# Fitting a helical minibinder to a DUF2846 protein

How can a binder suit a surface that mixes opposite charges with greasy side chains? On this DUF2846 domain-containing protein from a Gemmatimonadaceae bacterium, arginines lie near an aspartate, while neighboring loops offer both hydrocarbon and hydrogen-bonding groups. All structures and binding effects here are computed, not measured.

Target: MSPRSLGAALVTAALLVTGCGPHRGPASSQYAFVVFTNESLNQADVYAFGTAGDRVRLGTVFGAHTDTLRLDLRTISGSGTLSVRARIIATGRTPGTGQVLVHPGDYLRVTLPSSENMLTALVAQRPDST

Starting binder, 87 residues: SSKEAAEEIERDLKYLQKKLDYIERRDPSLAADVEKLRKKLRKLEREFERAKRRSGGGVSEEDAERLQKQIRELNKEANKLQQKIKQ

Modelled complex:
């Protein structure tokens, strides 16, 4: 799960080295994790949208990188029902997922394909080893 | 909003700087090409600062549209250069 360290946003320090994302103790009990794989060349700003239309910025994922972005479920409406959208640098495109339900500790695996025209998403409780 | 647009532009400009730094680190033979793009980025940064001063810290819709178009073009050039790292 290591993006190229040069292009990764500075903010993935919480991923550490433990291998399993949500097992960093009690602080993660209110968090879900978006594992965003950016297969395009363009940077993507990644947002989570709640059911009331509110949003929170999760972070920025460089082209050809995968980053794990932390979502504090308290910061958006919908009690874990959300969608993810990506603003692709200066293209005017904002592809997104449909609504998904996540619980604390869940991983939402989101991929921006090189076509940049939609996001795919799959909910998992914890990343498998491979 | 005009402040949200300014924040997006600021993130985009910072990203472009990081991309150019990355390209040069990965392939130092591209340093001259990278420097050409850095000059364009510095010009864009100055234009962004002027736009912010005109609008009290945010950017107008017209300035945002103009800056985003220039950012998009510079990003295309940077992507082409990034693809040369593997060539």
């Amino acid at each position: 799960m290591s993006p190229r360290s040069l292009g990764a946003a500075l903010v993935t320090a919480a991923l550490l080295v433990t291998g399993c994302g949500p097992h960093r103790g009690p602080a993660s009990s209110q968090y879900a994790f978006v594992v965003f794989t950016n297969e395009s060349l363009n940077q993507a700003d990644v947002y989570a949208f709640g059911t009331a239309g509110d949003r929170v910025r999760l972070g920025t994922v460089f082209g050809a990188h995968t980053d794990t972005l932390r979502l504090d479920l308290r910061t958006i409406s919908g009690s874990g029902t959300l969608s993810v959208r990506a603003r692709i640098i200066a293209t005017g495109r904002t592809p997104g997922t449909g609504q998904v339900l996540v619980h604390p500790g869940d991983y939402l695996r989101v991929t921006l394909p090189s076509s940049e025209n939609m996001l795919t998403a799959l909910v998992a409780q914890r990343p498998d080893s491979t | 909003s005009s402040k949200e647009a300014a924040e997006e532009i600021e993130r985009d400009l910072k990203y472009l700087q990081k991309k150019l730094d990355y390209i040069e680190r990965r392939d130092p033979s591209l340093a001259a090409d990278v420097e050409k793009l850095r000059k364009k980025l510095r010009k864009l940064e100055r234009e962004f600062e002027r736009a912010k001063r005109r609008s009290g810290g945010g950017v107008s819709e017209e300035d945002a549209e103009r800056l985003q178009k220039q950012i998009r073009e510079l990003n295309k050039e940077a992507n082409k250069l990034q693809q040369k790292i593997k060539q």

The binder engages through helices 1 and 3. Each round is compared with the parent, the best design so far. Substitutions are always in the binder.

## Round 1: Lys18Arg/Asn79Gln

Is this variant worth synthesizing for tighter binding? No, it is predicted to bind worse. The parent's Lys18 grazes target Phe62, while its Asn79 rests against target Leu41 and hydrogen-bonds to Asn42. A longer amide might misplace that bond, but the variant has no reliable pose and neither substitution is isolated.

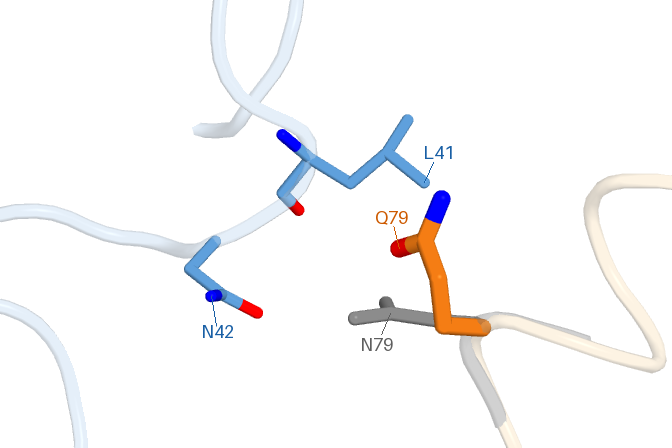
Asn79Gln overlaid on the parent's pose near target Leu41 and Asn42, with the old side chain gray, the new one orange and target residues blue. These views use one predicted model apiece and draw its polar contacts as dashes; only those that persist from model to model count as bonds in the text.

## Round 2: Lys19Gln

What does Lys19Gln do to the strength of the complex? It weakens it, by prediction. Lys19, in helix 1, only brushes target Leu41, too little contact to explain why the variant's placement becomes uncertain.

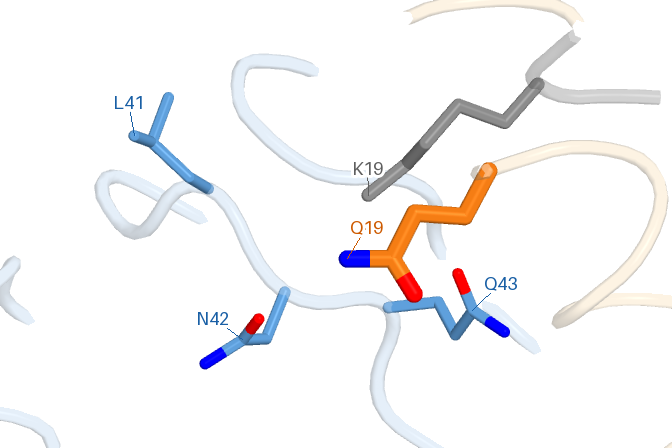
Lys19Gln beside target Leu41, Asn42 and Gln43.

## Round 3: Arg11Trp/Asn75Asp

Is any binding penalty expected from this pair? Yes, a penalty. Binder Arg11 forms a salt bridge with target Asp45 and a hydrogen bond to Tyr47, though close to Arg57 and Arg87. Binder Asn75 hydrogen-bonds to target Asn42 and touches Ile89. The variant docks ambiguously, and either change could be responsible.

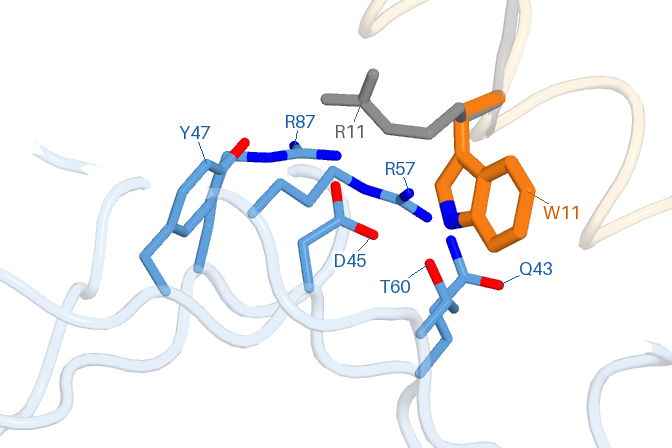
Arg11Trp overlaid on the parent's pose near target Asp45, Tyr47, Arg57 and Arg87.

## Round 4: Glu8Asp

Would Glu8Asp likely compromise the binder's hold? Unlikely; the predicted hold tightens greatly. Glu8, in helix 1, pairs with target Arg87. Asp8 keeps that salt bridge, adds one to Arg55, and hydrogen-bonds to Tyr47 and, through a backbone contact, Arg87. The pose shifts, taking binder Asp12 away from the like charge of target Asp45. The shorter acid apparently permits a better seating, and this variant becomes the parent.

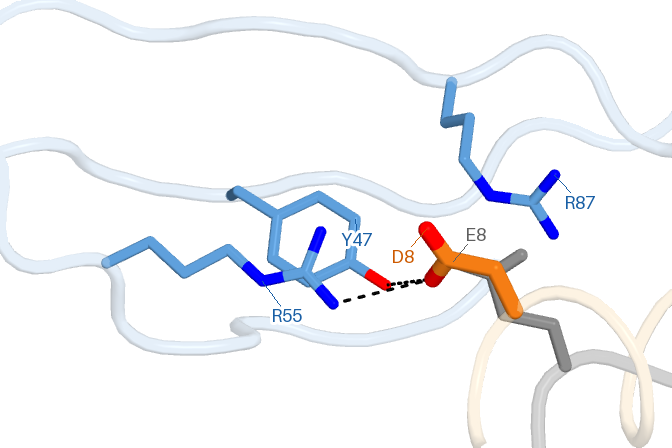
Glu8Asp among target Tyr47, Arg55 and Arg87.

## Round 5: Glu4Gln/Arg72Phe

Does this variant merit synthesis as a tighter binder? No, it probably binds far worse. Neutral Gln4 gives up the salt bridge from Glu4 to target Arg55. In helix 3, Arg72 lies against target Thr91 and Gly92, whereas Phe72 meets Ala90. The pose moves, and binder Asp8 loses target Tyr47 and Arg55, so the damage seems to spread beyond the substituted positions.

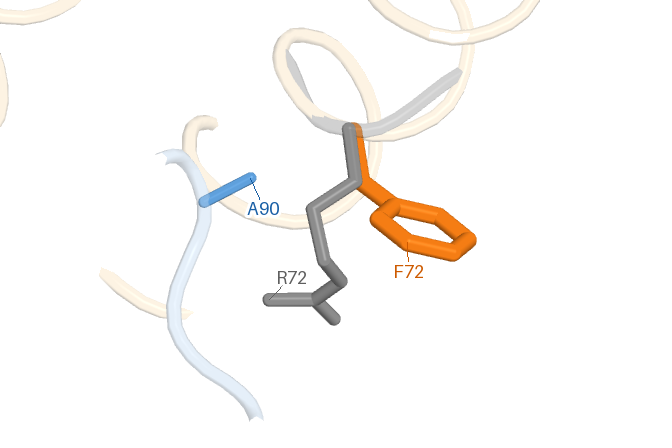
Arg72Phe near target Ala90, with the parent laid onto the new pose.

## Round 6: Arg11Asp

How does Arg11Asp affect the strength of the complex? The model says it strengthens it. The parent's Arg11 presses against target Arg57, positive against positive. Asp11 removes that pairing, although it sits near target Asp45 and binder Asp8 loses its bond to Tyr47. Relief of repulsion in an arginine-rich patch plausibly outweighs these costs. Asp11 is carried forward.

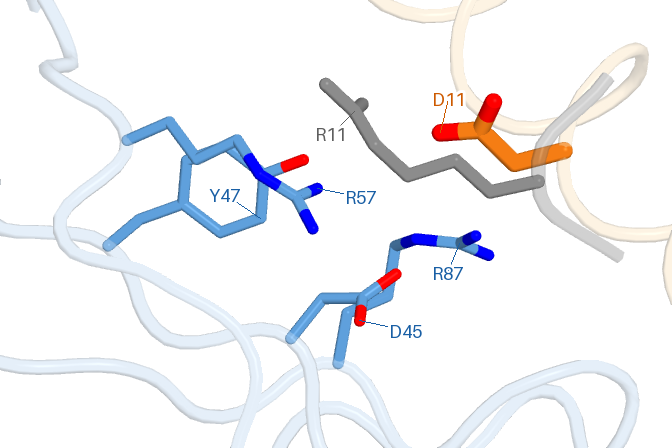
Arg11Asp among target Asp45, Tyr47, Arg57 and Arg87.

## Round 7: Asn75Asp

Does Asn75Asp carry a predicted penalty? Yes, a large one. Binder Asn75 now touches target Ala90 and hydrogen-bonds to its backbone, while the variant finds no dependable pose. Aspartate has a similar shape but cannot donate a side-chain hydrogen bond, and its charge may be costly to bury against this loop.

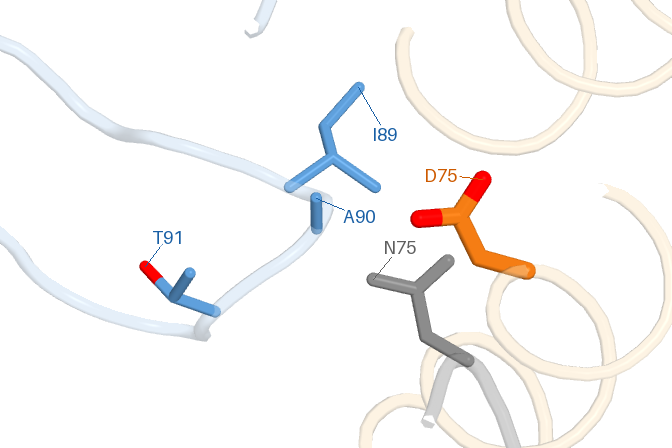
Asn75Asp beside target Ile89, Ala90 and Thr91.

## Round 8: Tyr15Ala/Lys19Leu

Is this pair likely to loosen the binder's grip? No, the grip is predicted to tighten. Binder Tyr15 leans on target Ile89 and Ala90, and Lys19 has no steady partner. In a shifted pose, Ala15 meets target Thr60 and makes a backbone hydrogen bond with Gln43, while Leu19 nestles against Gln43 and Phe62.

Binder Asp11 gains contacts with target Tyr47, Arg55 and Arg57, as Glu4 releases Arg55. Removing a bulky ring and adding a greasy side chain may together reseat helix 1. Both substitutions enter the parent, with credit undivided.

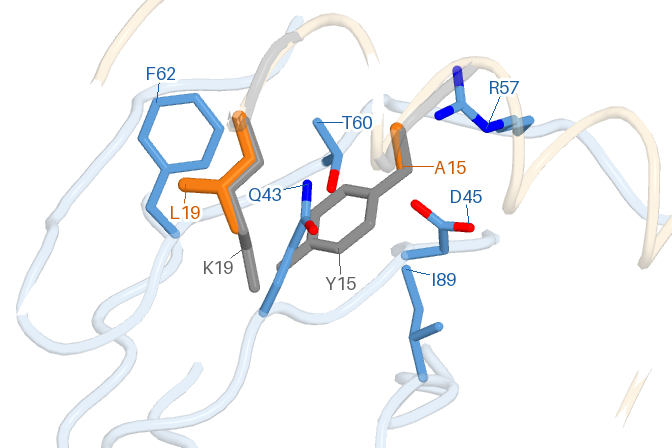
Tyr15Ala/Lys19Leu near target Gln43, Thr60, Phe62 and Ile89, with the earlier binder laid onto the new pose.

## Round 9: Ala15Asn/Leu19Gln

Would this variant be worth making for higher affinity? No, predicted binding is far worse. The model cannot place it with confidence. Asn15 may crowd the space by target Thr60, or polar Gln19 may suit Phe62 less well than leucine does.

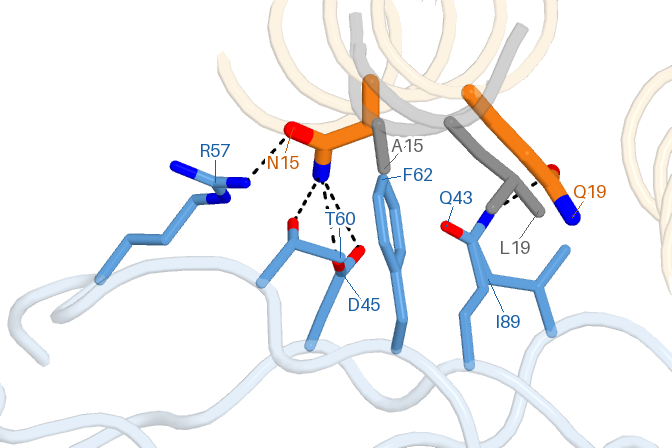
Ala15Asn/Leu19Gln near target Gln43, Thr60 and Phe62.

## Round 10: Asp8Asn/Leu16Phe

What happens to the strength of the complex with this pair? It falls sharply in the prediction. Asn8 still touches target Arg87 but forfeits the salt bridges to it and Arg55. Binder Glu7 and Asp11 also lose ionic contacts. Residue 16 only skims target Gln43 before and after, making the lost charge the likelier, though unproven, cause.

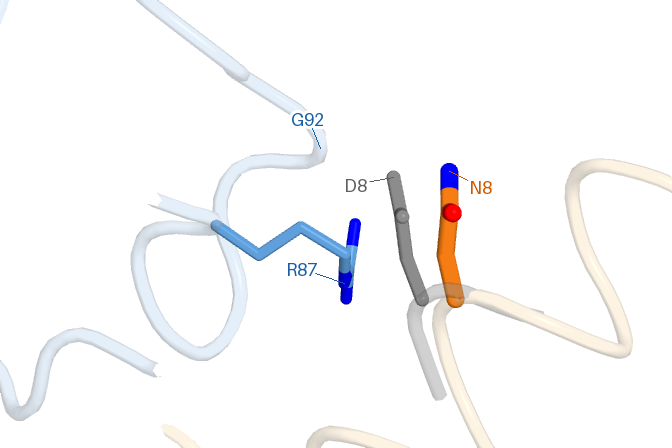
Asp8Asn near target Arg87 and Gly92, with the parent laid onto the new pose.

## Round 11: Lys76Val

Is there a modelled binding cost to Lys76Val? None, and no bonus either. Both side chains rest on target Ala90 from helix 3, suggesting that this contact needs no charge. The parent keeps Lys76.

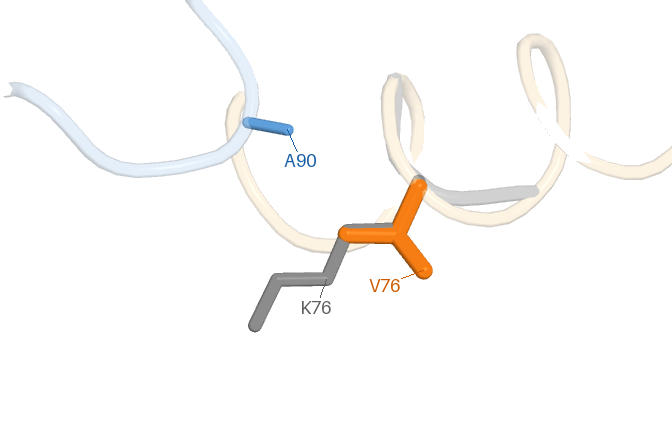
Lys76Val beside target Ala90.

## Round 12: Arg72Phe

Would Arg72Phe alone undermine the hold on the target? Yes, severely, according to the prediction. Binder Arg72 lies along target Ala90 and Thr91, and with phenylalanine no convincing pose emerges. A rigid ring may be unable to follow the loop as a long, flexible side chain can.

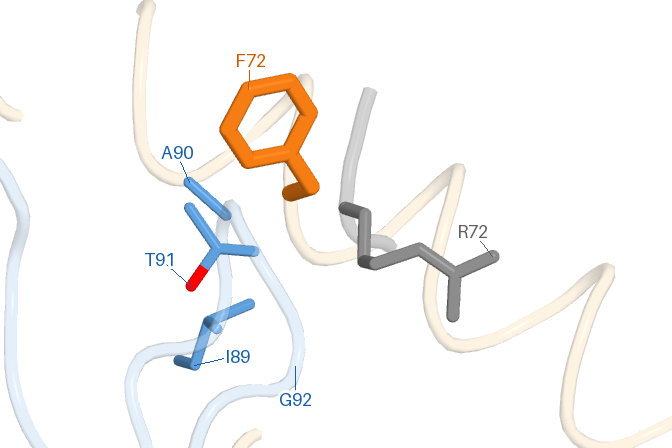
Arg72Phe beside the target loop from Ile89 to Gly92.

## Round 13: Gln82Leu/Gln83Ala

Is this pair a good synthesis candidate for tighter binding? No, it is expected to bind much worse. In helix 3, Gln82 hydrogen-bonds to the backbone of target Gly63, while Gln83 scarcely reaches Leu41. Leucine cannot supply that bond, which makes it the stronger suspect, but the changes come together and the new pose is uncertain.

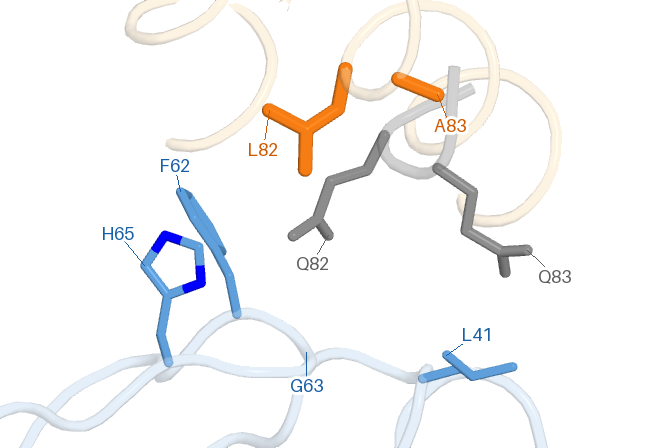
Gln82Leu/Gln83Ala near target Leu41, Phe62, Gly63 and His65.

## Round 14: Asp11Ala

What does Asp11Ala do to predicted binding strength? Nothing notable. Ala11 still touches target Arg57 but loses the salt bridges to Arg55 and Arg57 and the bond to Tyr47. Binder Asp8 also lets go of target Arg87. The contacts do not explain this tolerance, which suggests that round 6 gained mainly by removing arginine. Asp11 stays.

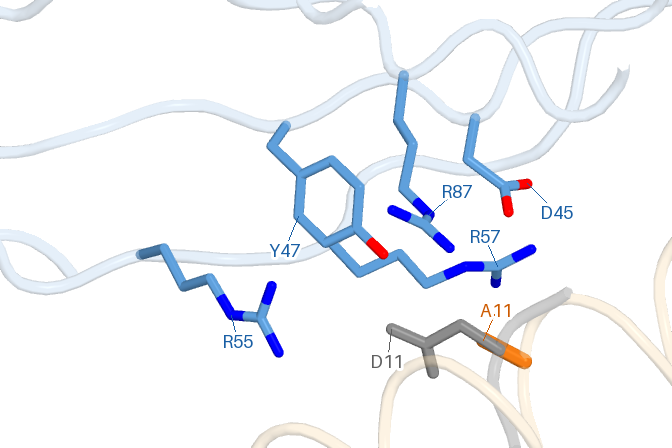
Asp11Ala among target Tyr47, Arg55, Arg57 and Arg87.

## Round 15: Tyr22Trp

Should a penalty be expected from Tyr22Trp? No, nor a bonus. Tyr22, in helix 1, covers target Phe62 and His65 and hydrogen-bonds to the histidine. Trp22 covers both without that bond, so a broad aromatic face appears sufficient. The parent is unchanged.

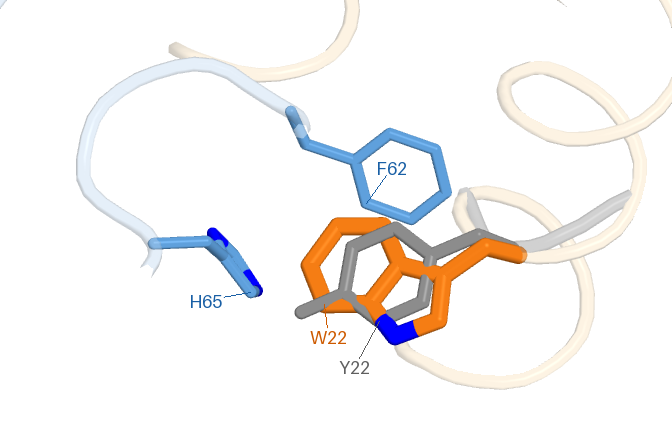
Tyr22Trp against target Phe62 and His65.

## Round 16: Tyr22Val

Is Tyr22Val likely to compromise the hold? Yes, the computed hold is far weaker. The binder no longer settles into a clear pose. Short, branched valine probably cannot span target Phe62 and His65 as a ring does.

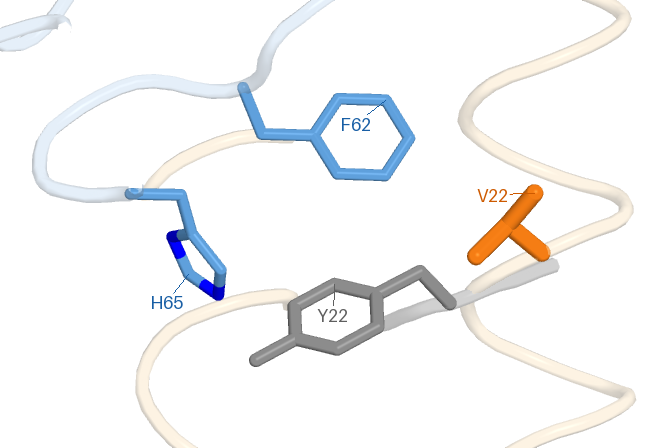
Tyr22Val near target Phe62 and His65.

## Round 17: Arg72Ile

Would synthesizing Arg72Ile pay off in tighter binding? No, the prediction is far worse. As with phenylalanine, the pose becomes unreliable. Hydrophobicity alone seems no replacement for arginine's reach or polarity along target Ala90 and Thr91.

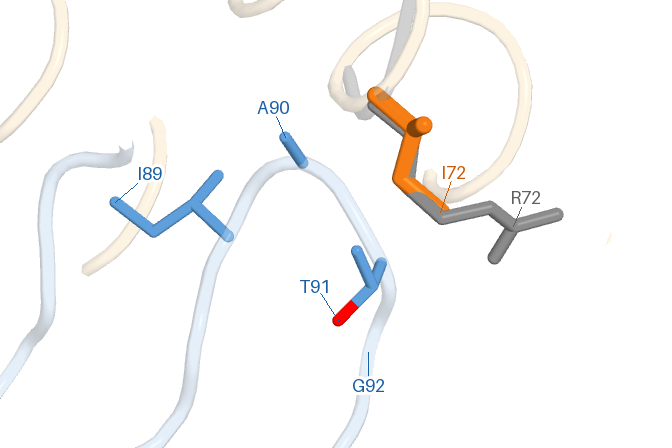
Arg72Ile overlaid on the parent's pose near target Ile89, Ala90, Thr91 and Gly92.

## Round 18: Tyr22Leu

How does Tyr22Leu change the strength of the complex? It weakens it in the model. Leu22 keeps target Phe62 but loses His65, and binder Asp11 drops its salt bridge to target Arg55. Partial coverage may explain why leucine falls between valine and the large rings.

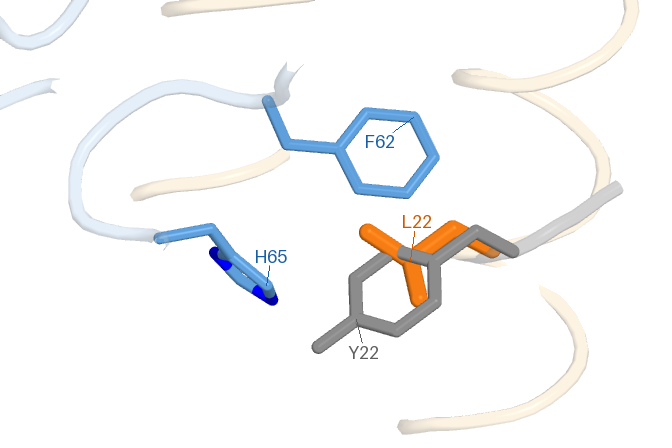
Tyr22Leu near target Phe62 and His65.

## Round 19: Ala15Thr/Tyr22Phe

Any predicted penalty from this pair? Yes, a heavy one. No trustworthy pose remains. Phe22 cannot hydrogen-bond to target His65, but tryptophan manages without that bond. Suspicion therefore leans toward branched Thr15 crowding target Gln43 and Thr60, although neither change is tested alone.

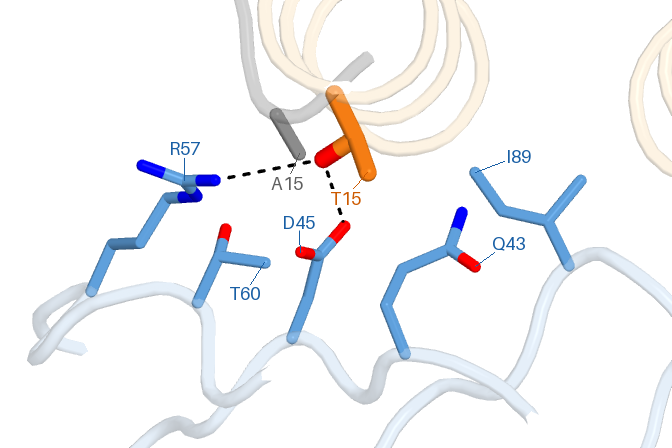
Ala15Thr near target Gln43, Arg57 and Thr60.

## What the predictions favor

The best design carries Glu8Asp/Arg11Asp/Tyr15Ala/Lys19Leu. It is predicted to bind far better than the starting binder, with a confidently modelled interface.

Final binder: SSKEAAEDIEDDLKALQKLLDYIERRDPSLAADVEKLRKKLRKLEREFERAKRRSGGGVSEEDAERLQKQIRELNKEANKLQQKIKQ

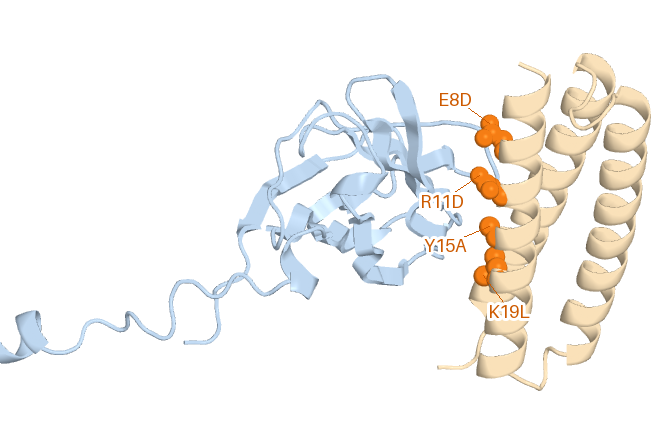
The final complex, with the target pale blue, the binder pale orange and side chains that differ from the start as orange spheres.

On helix 1, the predictions favor acids facing target Arg55, Arg57 and Arg87, above all a short aspartate at binder position 8, supported by Glu7 and Asp12. Position 11 accepts aspartate or alanine, while arginine is best avoided. Small Ala15 and hydrophobic Leu19 are favored as a pair against target Gln43, Thr60 and Phe62. Position 22 prefers tyrosine or tryptophan across target Phe62 and His65, and fares worse with smaller aliphatic side chains.

On helix 3, they favor keeping Arg72 along target Ala90 and Thr91, and neutral Asn75 bonded to Gln43 and the Ala90 backbone. Asn79 and Gln82 offer further amides to target Asn42 and Gly63, though the evidence for them comes only from paired substitutions. Position 76 tolerates valine. The changes to avoid here are phenylalanine or isoleucine at 72 and a negative charge at 75.